Designing a nanobody against a Bacteroidota CoA-binding domain

This site on a CoA-binding domain-containing protein from Bacteroidota posed a problem of mixed chemistry. One helix placed an aspartate beside two arginines, another exposed nonpolar side chains, and the nearby loops offered prolines and polar backbone groups. A nanobody had to match charge, shape and hydrogen bonding together.

Target sequence: MKKTLVLGASENPTRVSYDAVRRLRAKGHEVLAVGLREANIFGVDIQKGQPQIEAVDTITLYLNPERQKEYYDYILGLQPKRIIFNPGTENFELLRMAKEKGIETEIACTLVMLSVGHY

Starting nanobody: QVQLVESGGGMVQPGGSLRLSCAASGFTFNYYAMSWVRRAPGKGPEWVSYINHDGDRTIYADSVKGRFTISRDNAKNTLYLQMNSLKPEDTALYYCARDSHGDDGVFDYWGQGTQVTVSS

The predicted pose of the binder on its target:
């Protein structure tokens, strides 16, 4: 089980991050969510801003690269074991900064990784 | 590189049916949620339907619920839209659109579209 931050979470069911929260919870992972609008989905509170979170294993990104810029210090400061860049979120600037700090980086679809057991 | 090619449009009478196809190439199809978007004459784009990467979630605009069915075949890299009980208001150019999974809801690629015309 991997404690996971979904960064870019949304209550809008047409957003892929909505399904990411659903699937991560269904697989028994501890899920935290940060997004632009506060909500509760699948028993997970979507929080605004940059809340303090302890011992995050994985950050899965659902923010476009431009919006990621304001989160660089937050993401790196959480010191996750892994960052996943989902489709459309690829950001080589952040990827390089993460690698310099020893954080594992993956360019992949979180939902596919969950489906095939490679999460 | 990335290509989305829609087909299956045509002219039908009200109450008729059509099945649209979208052939995808140049990317890992099963990584992406997909949508159908339509553009009626003189109007902006209107989102029609969404399907997630493996097809286990589908969502429809209220105007098409109960009449349209989105599906996908990941082995064939193909997206489908079954359109039943067609109305003149469904007349539009229909696009297959690839979802960027970012929080801004952008479709980063779409095809040239296939025309659906429902004559009154």
């Amino acid at each position: 089980m991997k404690k996971t931050l979904v960064l870019g979470a949304s209550e809008n069911p047409t957003r892929v991050s909505y399904d990411a929260v659903r699937r991560l919870r269904a697989k028994g992972h501890e899920v935290l969510a940060v997004g632009l609008r506060e909500a509760n989905i699948f028993g997970v509170d979507i929080q605004k801003g940059q809340p303090q979170i302890e011992a995050v294993d994985t950050i899965t990104l659902y923010l476009n690269p431009e919006r990621q810029k304001e989160y660089y210090d937050y993401i790196l400061g959480l010191q996750p074991k892994r960052i996943i860049f989902n489709p459309g979120t690829e950001n080589f600037e952040l990827l390089r900064m993460a690698k310099e700090k020893g954080i594992e980086t993956e360019i992949a679809c979180t939902l596919v990784m969950l489906s095939v057991g490679h999460y | 590189q990335v290509q989305l090619v829609e087909s299956g449009g045509g002219m039908v009478q009200p109450g008729g049916s059509l099945r649209l196809s979208c052939a995808a190439s140049g990317f890992t199809f099963n990584y992406y949620a997909m949508s159908w978007v339509r553009r009626a004459p003189g109007k902006g784009p209107e989102w029609v339907s969404y399907i997630n990467h493996d097809g286990d979630r589908t969502i429809y605009a209220d105007s098409v619920k109960g009449r349209f069915t989105i599906s996908r075949d990941n082995a064939k890299n193909t997206l489908y839209l079954q359109m039943n009980s067609l109305k003149p208001e469904d007349t539009a150019l229909y696009y297959c659109a690839r979802d960027s999974h970012g929080d801004d809801g952008v479709f980063d690629y779409w095809g040239q579209g296939t025309q659906v015309t429902v004559s009154s």

All structures and binding effects were computed, not measured. Numbering runs sequentially along each chain, without an antibody scheme, and every mutation was in the binder.

At the start, binder CDR1 tyrosines Y31 and Y32 covered target P87, C109 and V112. In CDR2, binder D54 and D56 faced the helix carrying target D19, R22 and R23. CDR3 reached from target R15 to the loops around target Y62 and P87.

1. The first candidate, D99H with V106L, was expected to enhance affinity. In CDR3, binder H99 traded a salt bridge with target R15 for packing on target T14 and a hydrogen bond to its backbone. The longer L106 reached target R15, and binder G105 gained a backbone hydrogen bond to it. These gains plausibly outweighed the losses, which included binder H101's backbone bond to target P87. Both mutations were kept.

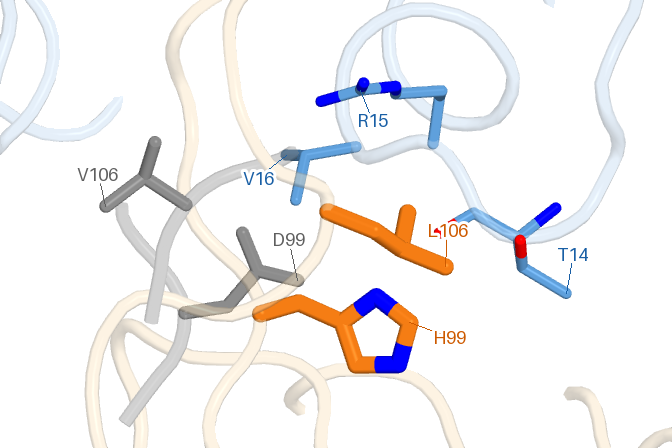
D99H and V106L beside target T14, R15 and V16, with old side chains gray, new ones orange and target residues blue. Throughout, dashed lines are the polar contacts of just the one model drawn; a bond that most other predictions lack is treated as absent in the text.

2. With G102T, D103E and G105I, predicted affinity fell sharply. The two CDR3 glycines had hydrogen-bonded to target R15 through their backbones, while binder D103 engaged target N64 and R67. Enlarging three neighbors may have strained the loop, but no reliable complex emerged to show it. The candidate was dropped.

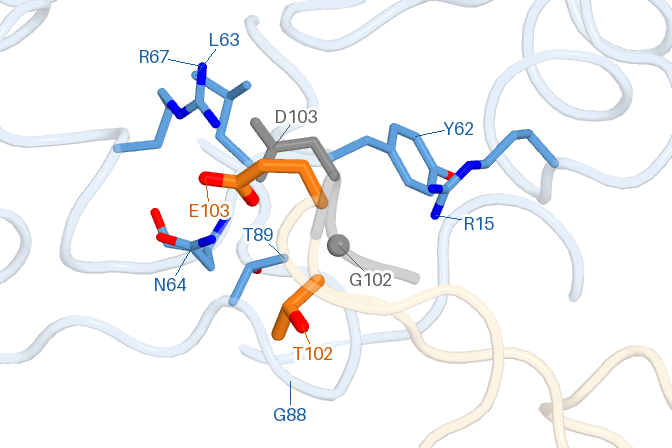
D103E and G102T overlaid on the earlier pose, near target R15, N64, R67 and G88.

3. N30Q, R57T and D103K were expected to hurt badly and were discarded. Binder N30 had only grazed target V112, but R57 had formed a salt bridge with target D19, and D103 with target R67. Lysine facing that arginine was a plausible liability, although the new binding mode was too uncertain to tell.

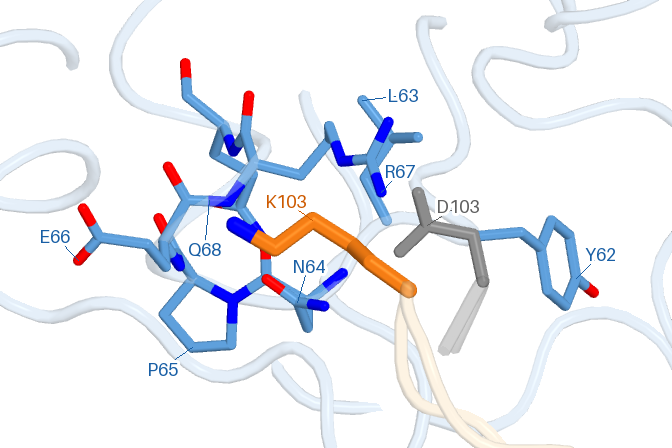
D103K overlaid on the earlier pose, near target N64, E66 and R67.

4. Pairing I59Y with H101W lowered predicted affinity steeply. Binder I59 had rested on target P13, and H101 had nestled among target V16, Y62, N86 and P87. Tryptophan may have fitted that recess poorly, but the candidate could not be placed reliably. Neither mutation was kept.

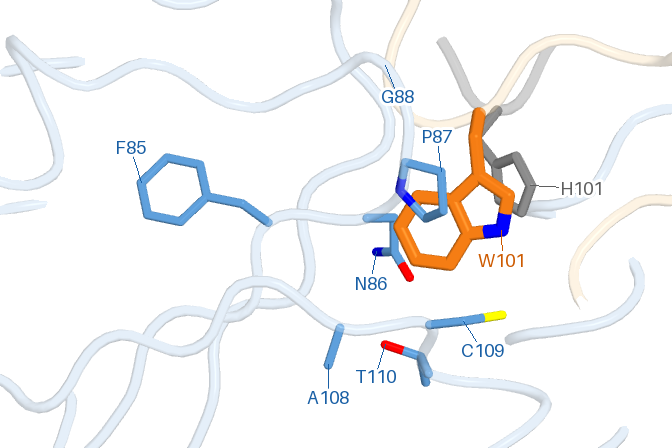
H101W overlaid on the earlier pose, near target N86, P87 and C109.

5. D56S, R57F and G105D were expected to reduce affinity greatly and were set aside. Serine removed the CDR2 charge that had paired with target R22 and R23, and phenylalanine the charge paired with target D19. G105D altered a CDR3 residue bonded to target R15. Without a dependable structure, the cause remained open.

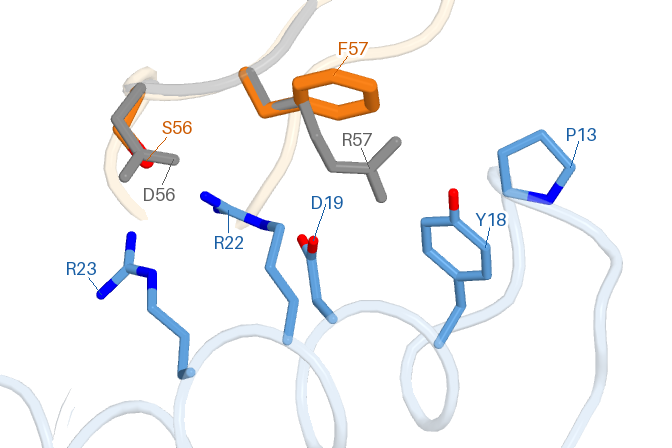
R57F and D56S overlaid on the earlier pose, near target D19, R22 and R23.

6. Predicted affinity dropped far with D54Y and H101L, and neither was retained. Binder D54 had been an ionic partner for target R23, a role tyrosine could not fill. Leucine replaced the flat, polar histidine ring beside target Y62 and P87. Either loss could have mattered, and the candidate's orientation was unresolved.

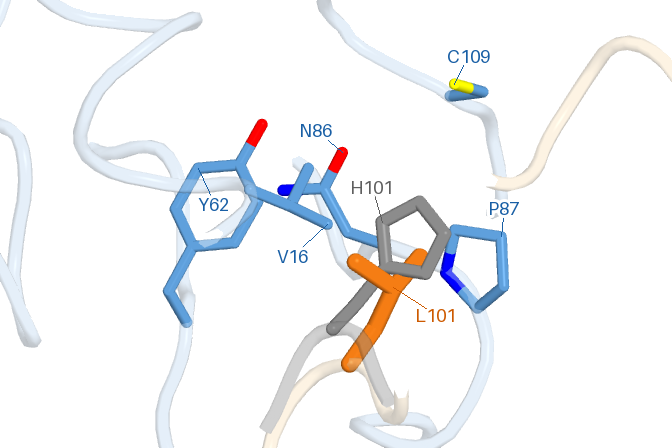
H101L overlaid on the earlier pose, near target V16, Y62 and P87.

7. A33G with H101D was expected to hurt severely, gave no trustworthy complex and was dropped. Binder A33 in CDR1 had no stable target contact, so the likelier cost was putting a carboxylate into the largely nonpolar recess around binder H101. Glycine could also have loosened CDR1.

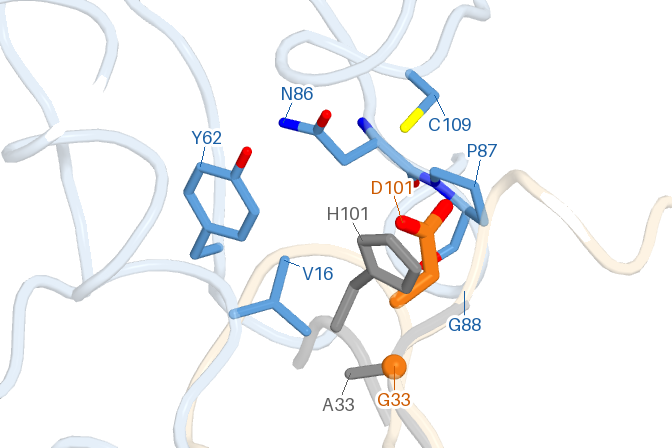
H101D and A33G overlaid on the earlier pose, with target V16, Y62, P87 and C109.

8. For Y31D, Y32F and G102T, predicted affinity fell heavily, and the candidate was discarded. Binder Y31 had covered target P87, C109 and V112, with Y32 also against the proline. Aspartate seemed a poor match for this nonpolar patch, but no clear pose emerged, and the other mutations could have contributed.

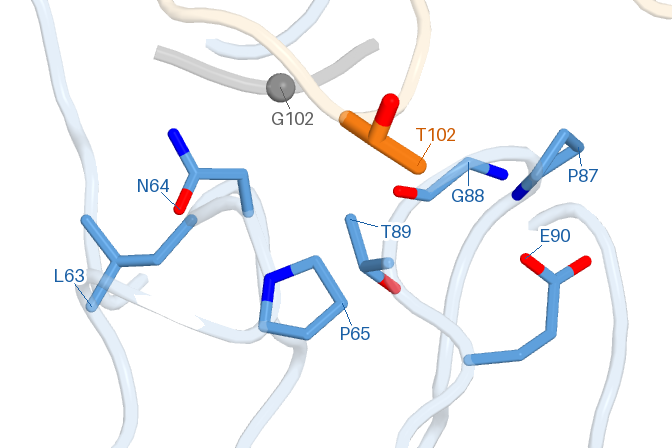
G102T overlaid on the earlier pose, near target L63, N64 and G88.

9. D56E and L106P were expected to reduce affinity. Binder E56 kept the salt bridge to target R23 but not to R22. Proline gave up leucine's packing on target R15, and neighboring binder G105 lost its hydrogen bond there, suggesting that proline had distorted CDR3. Candidate 1 remained the best design so far.

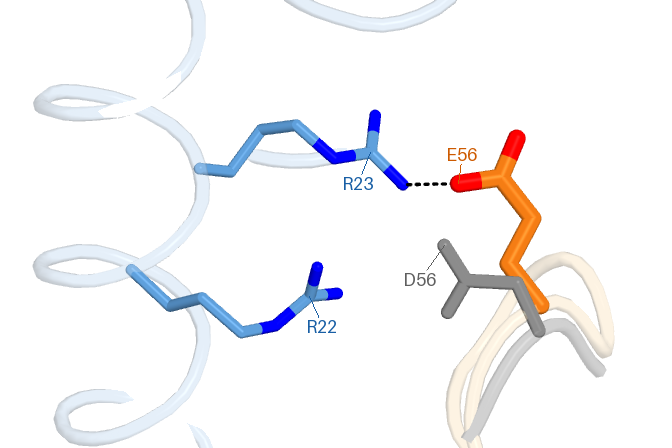
D56E beside target R22 and R23.

10. With D56E, G102T and G105K, predicted affinity rose. Binder T102 packed against target L63, N64 and G88, filling space that glycine had left open. Both T102 and K105 kept backbone bonds to target R15, and E56 paired with target R22 and R23, although binder D103 lost its hydrogen bonds to target N64. The added packing was a plausible source of the gain, and G102T was evidently tolerated with these partners. All three mutations were carried forward.

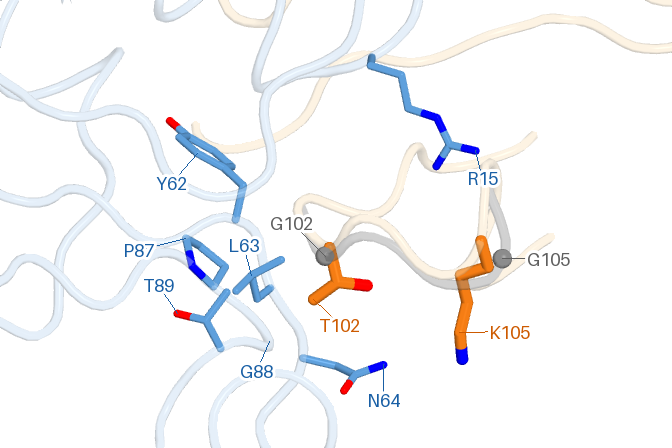
G102T and G105K with target R15, L63, N64 and G88.

11. Y31D, E56D and K105L were expected to reduce affinity sharply and were not kept. E56D restored an aspartate that had already paired with target R22 and R23, and binder K105 had held target R15 through its backbone alone. Suspicion therefore fell on losing the Y31 ring from target C109 and V112, though no reliable structure supported this.

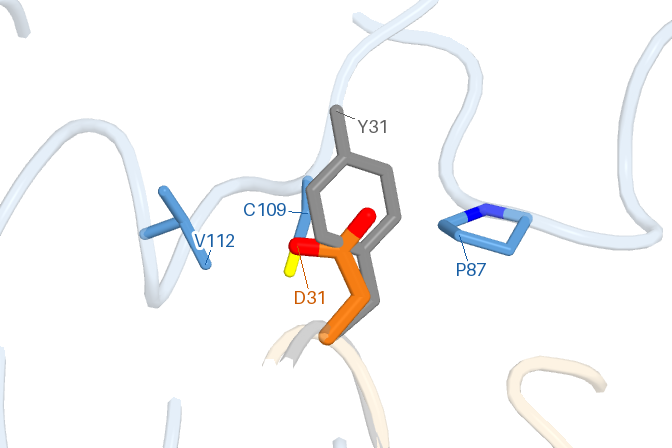
Y31D overlaid on the earlier pose, near target P87, C109 and V112.

12. Y32V with L106W brought a large fall in predicted affinity. Binder V32 no longer reached target P87, and W106 merely brushed target N12, T14 and R15, whereas leucine had packed against the arginine. One side chain seemed too short and the other too bulky. Both mutations were dropped.

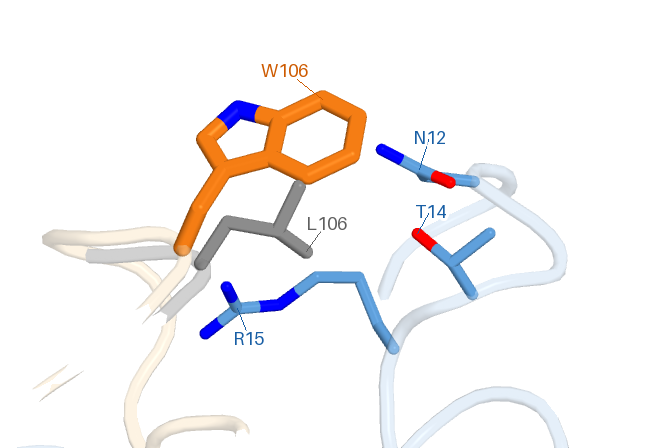
L106W beside target N12, T14 and R15.

13. R57Y and D103E left predicted affinity about unchanged. Binder Y57 lay against target R22 without arginine's like charge, but lost the salt bridge to target D19 and the hydrogen bond to target P13. Binder E103 kept its pairing with target R67 and added hydrogen bonds to target R15 and N64. Gains and losses apparently balanced, and candidate 10 remained the best design so far.

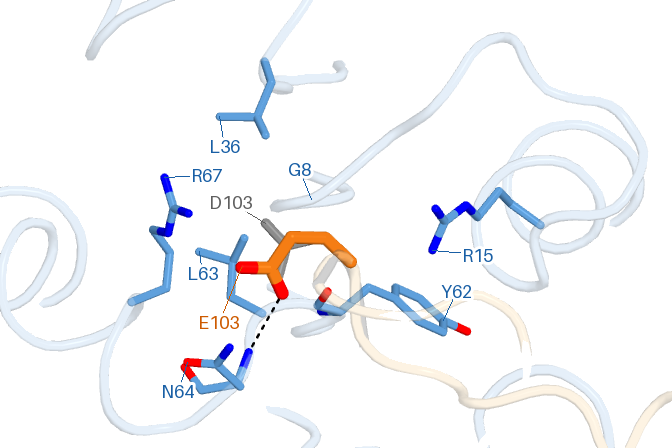
D103E beside target R15, Y62, L63, N64 and R67.

14. Together, H101W and D103Y were expected to hurt greatly and were rejected. Tryptophan enlarged the ring seated against target V16, Y62 and P87, while tyrosine removed the charge facing target R67. Crowding of CDR3 was plausible, but the modelled placement was unreliable.

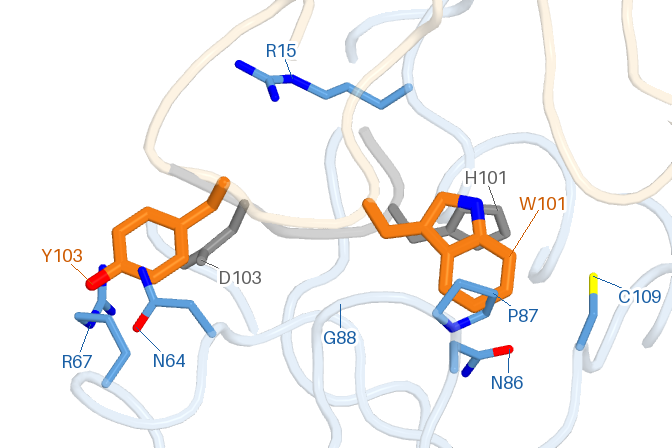
H101W and D103Y overlaid on the earlier pose, near target R15, N64, R67 and P87.

15. Predicted affinity plunged with E56R and S100N, and neither was kept. Binder S100 had only skimmed target V16, whereas E56 had bridged target R22 and R23. Repulsion from those arginines was the simplest explanation, although no credible complex was obtained.

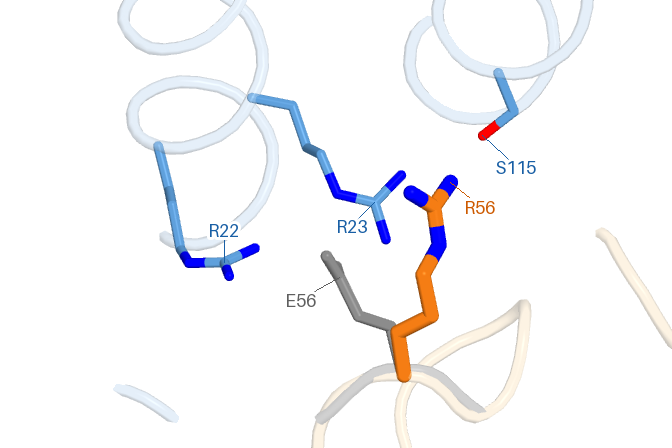
E56R overlaid on the earlier pose, near target R22, R23 and S115.

16. R57Y with F107Y was expected to help. Binder Y57 again gave up the salt bridge to target D19 and set a neutral ring against target R22. As in candidate 13, binder W47 gained packing on target T14, and binder D54 a hydrogen bond to target S115. Relief of repulsion may have contributed, but R57Y had brought no net gain alongside D103E. CDR3 position 107 made no lasting target contact before or after, so contacts did not explain its part. Both mutations were carried forward.

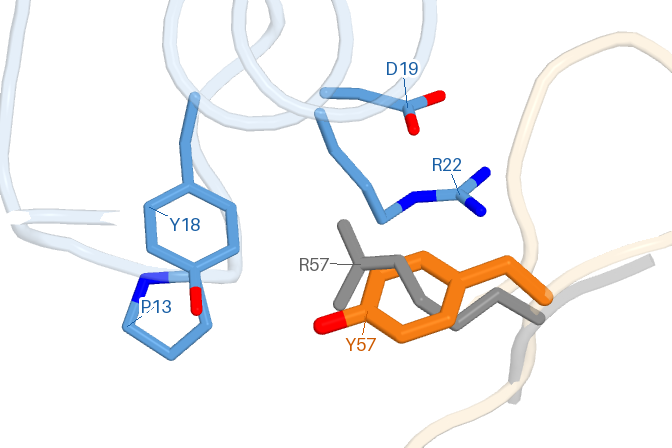
R57Y beside target P13, Y18, D19 and R22.

17. Y50L, D54E and T102Q were expected to make little difference. Binder L50 still packed on target T14, and E54 preserved the bonds to target R23 and S115. Binder Q102 gave up contact with target L63 but hydrogen-bonded to target R15 and G88. The replacements seemed roughly equivalent, and the best design so far was retained.

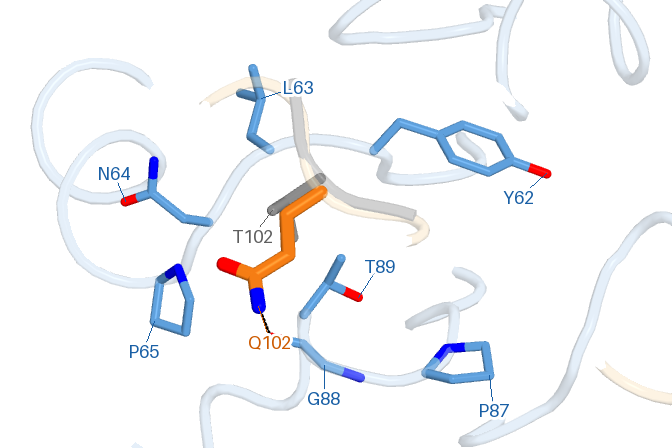
T102Q beside target L63, N64, P87 and G88.

18. With Y32T and E56Y, predicted affinity fell steeply. Binder T32 lost the packing on target P87, and Y56 made no persistent contact where glutamate had paired with target R22 and R23. Both losses echoed earlier candidates, though their shares could not be separated. Neither mutation was kept.

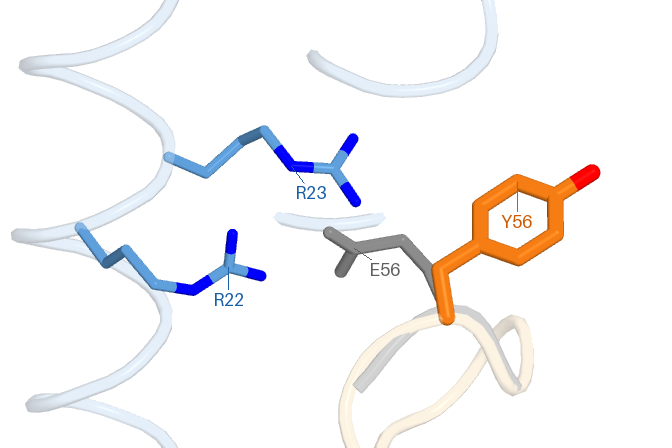
E56Y beside target R22 and R23.

Candidate 16 was the best overall, with predicted affinity far above that of the start. It carried D56E, R57Y, D99H, G102T, G105K, V106L and F107Y, and its interface was modelled with confidence.

Final sequence: QVQLVESGGGMVQPGGSLRLSCAASGFTFNYYAMSWVRRAPGKGPEWVSYINHDGEYTIYADSVKGRFTISRDNAKNTLYLQMNSLKPEDTALYYCARHSHTDDKLYDYWGQGTQVTVSS

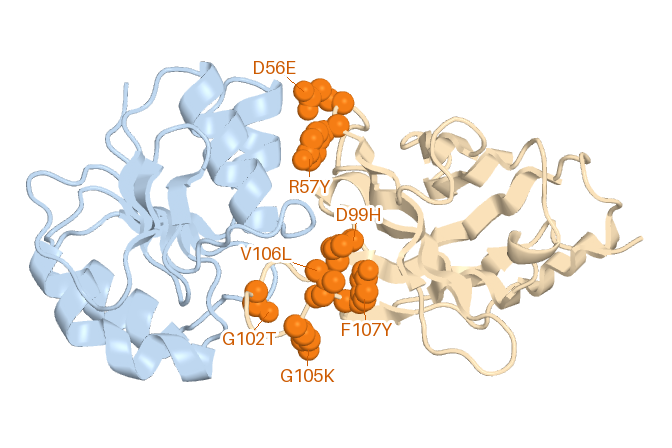
The final complex, with the target pale blue, the binder pale orange and side chains that differ from the start as orange spheres.

Because mutations always came in groups, the preferences of single positions were inferences. In CDR1, the predictions favored tyrosines at 31 and 32 over target P87, C109 and V112. In CDR2, they favored aspartate or glutamate at 54 and 56, facing target R22 and R23, and accepted tyrosine at 57. Binder N52 and H53, never varied, contacted target D19 and the nonpolar helix, respectively.

In CDR3, the predictions favored histidine at 99 against target T14, histidine at 101 between target Y62 and P87, and leucine at 106 against target R15. Threonine or glutamine suited position 102 near target N64 and G88. Either acid suited 103, although its salt bridge to target R67 was absent from the final model. Glycine or lysine at 105 preserved the backbone bond to target R15.

The predictions disfavored candidates that removed or reversed the acidic charges at 54, 56 or 103, shrank the CDR1 tyrosines, replaced H101, or put proline or tryptophan at 106.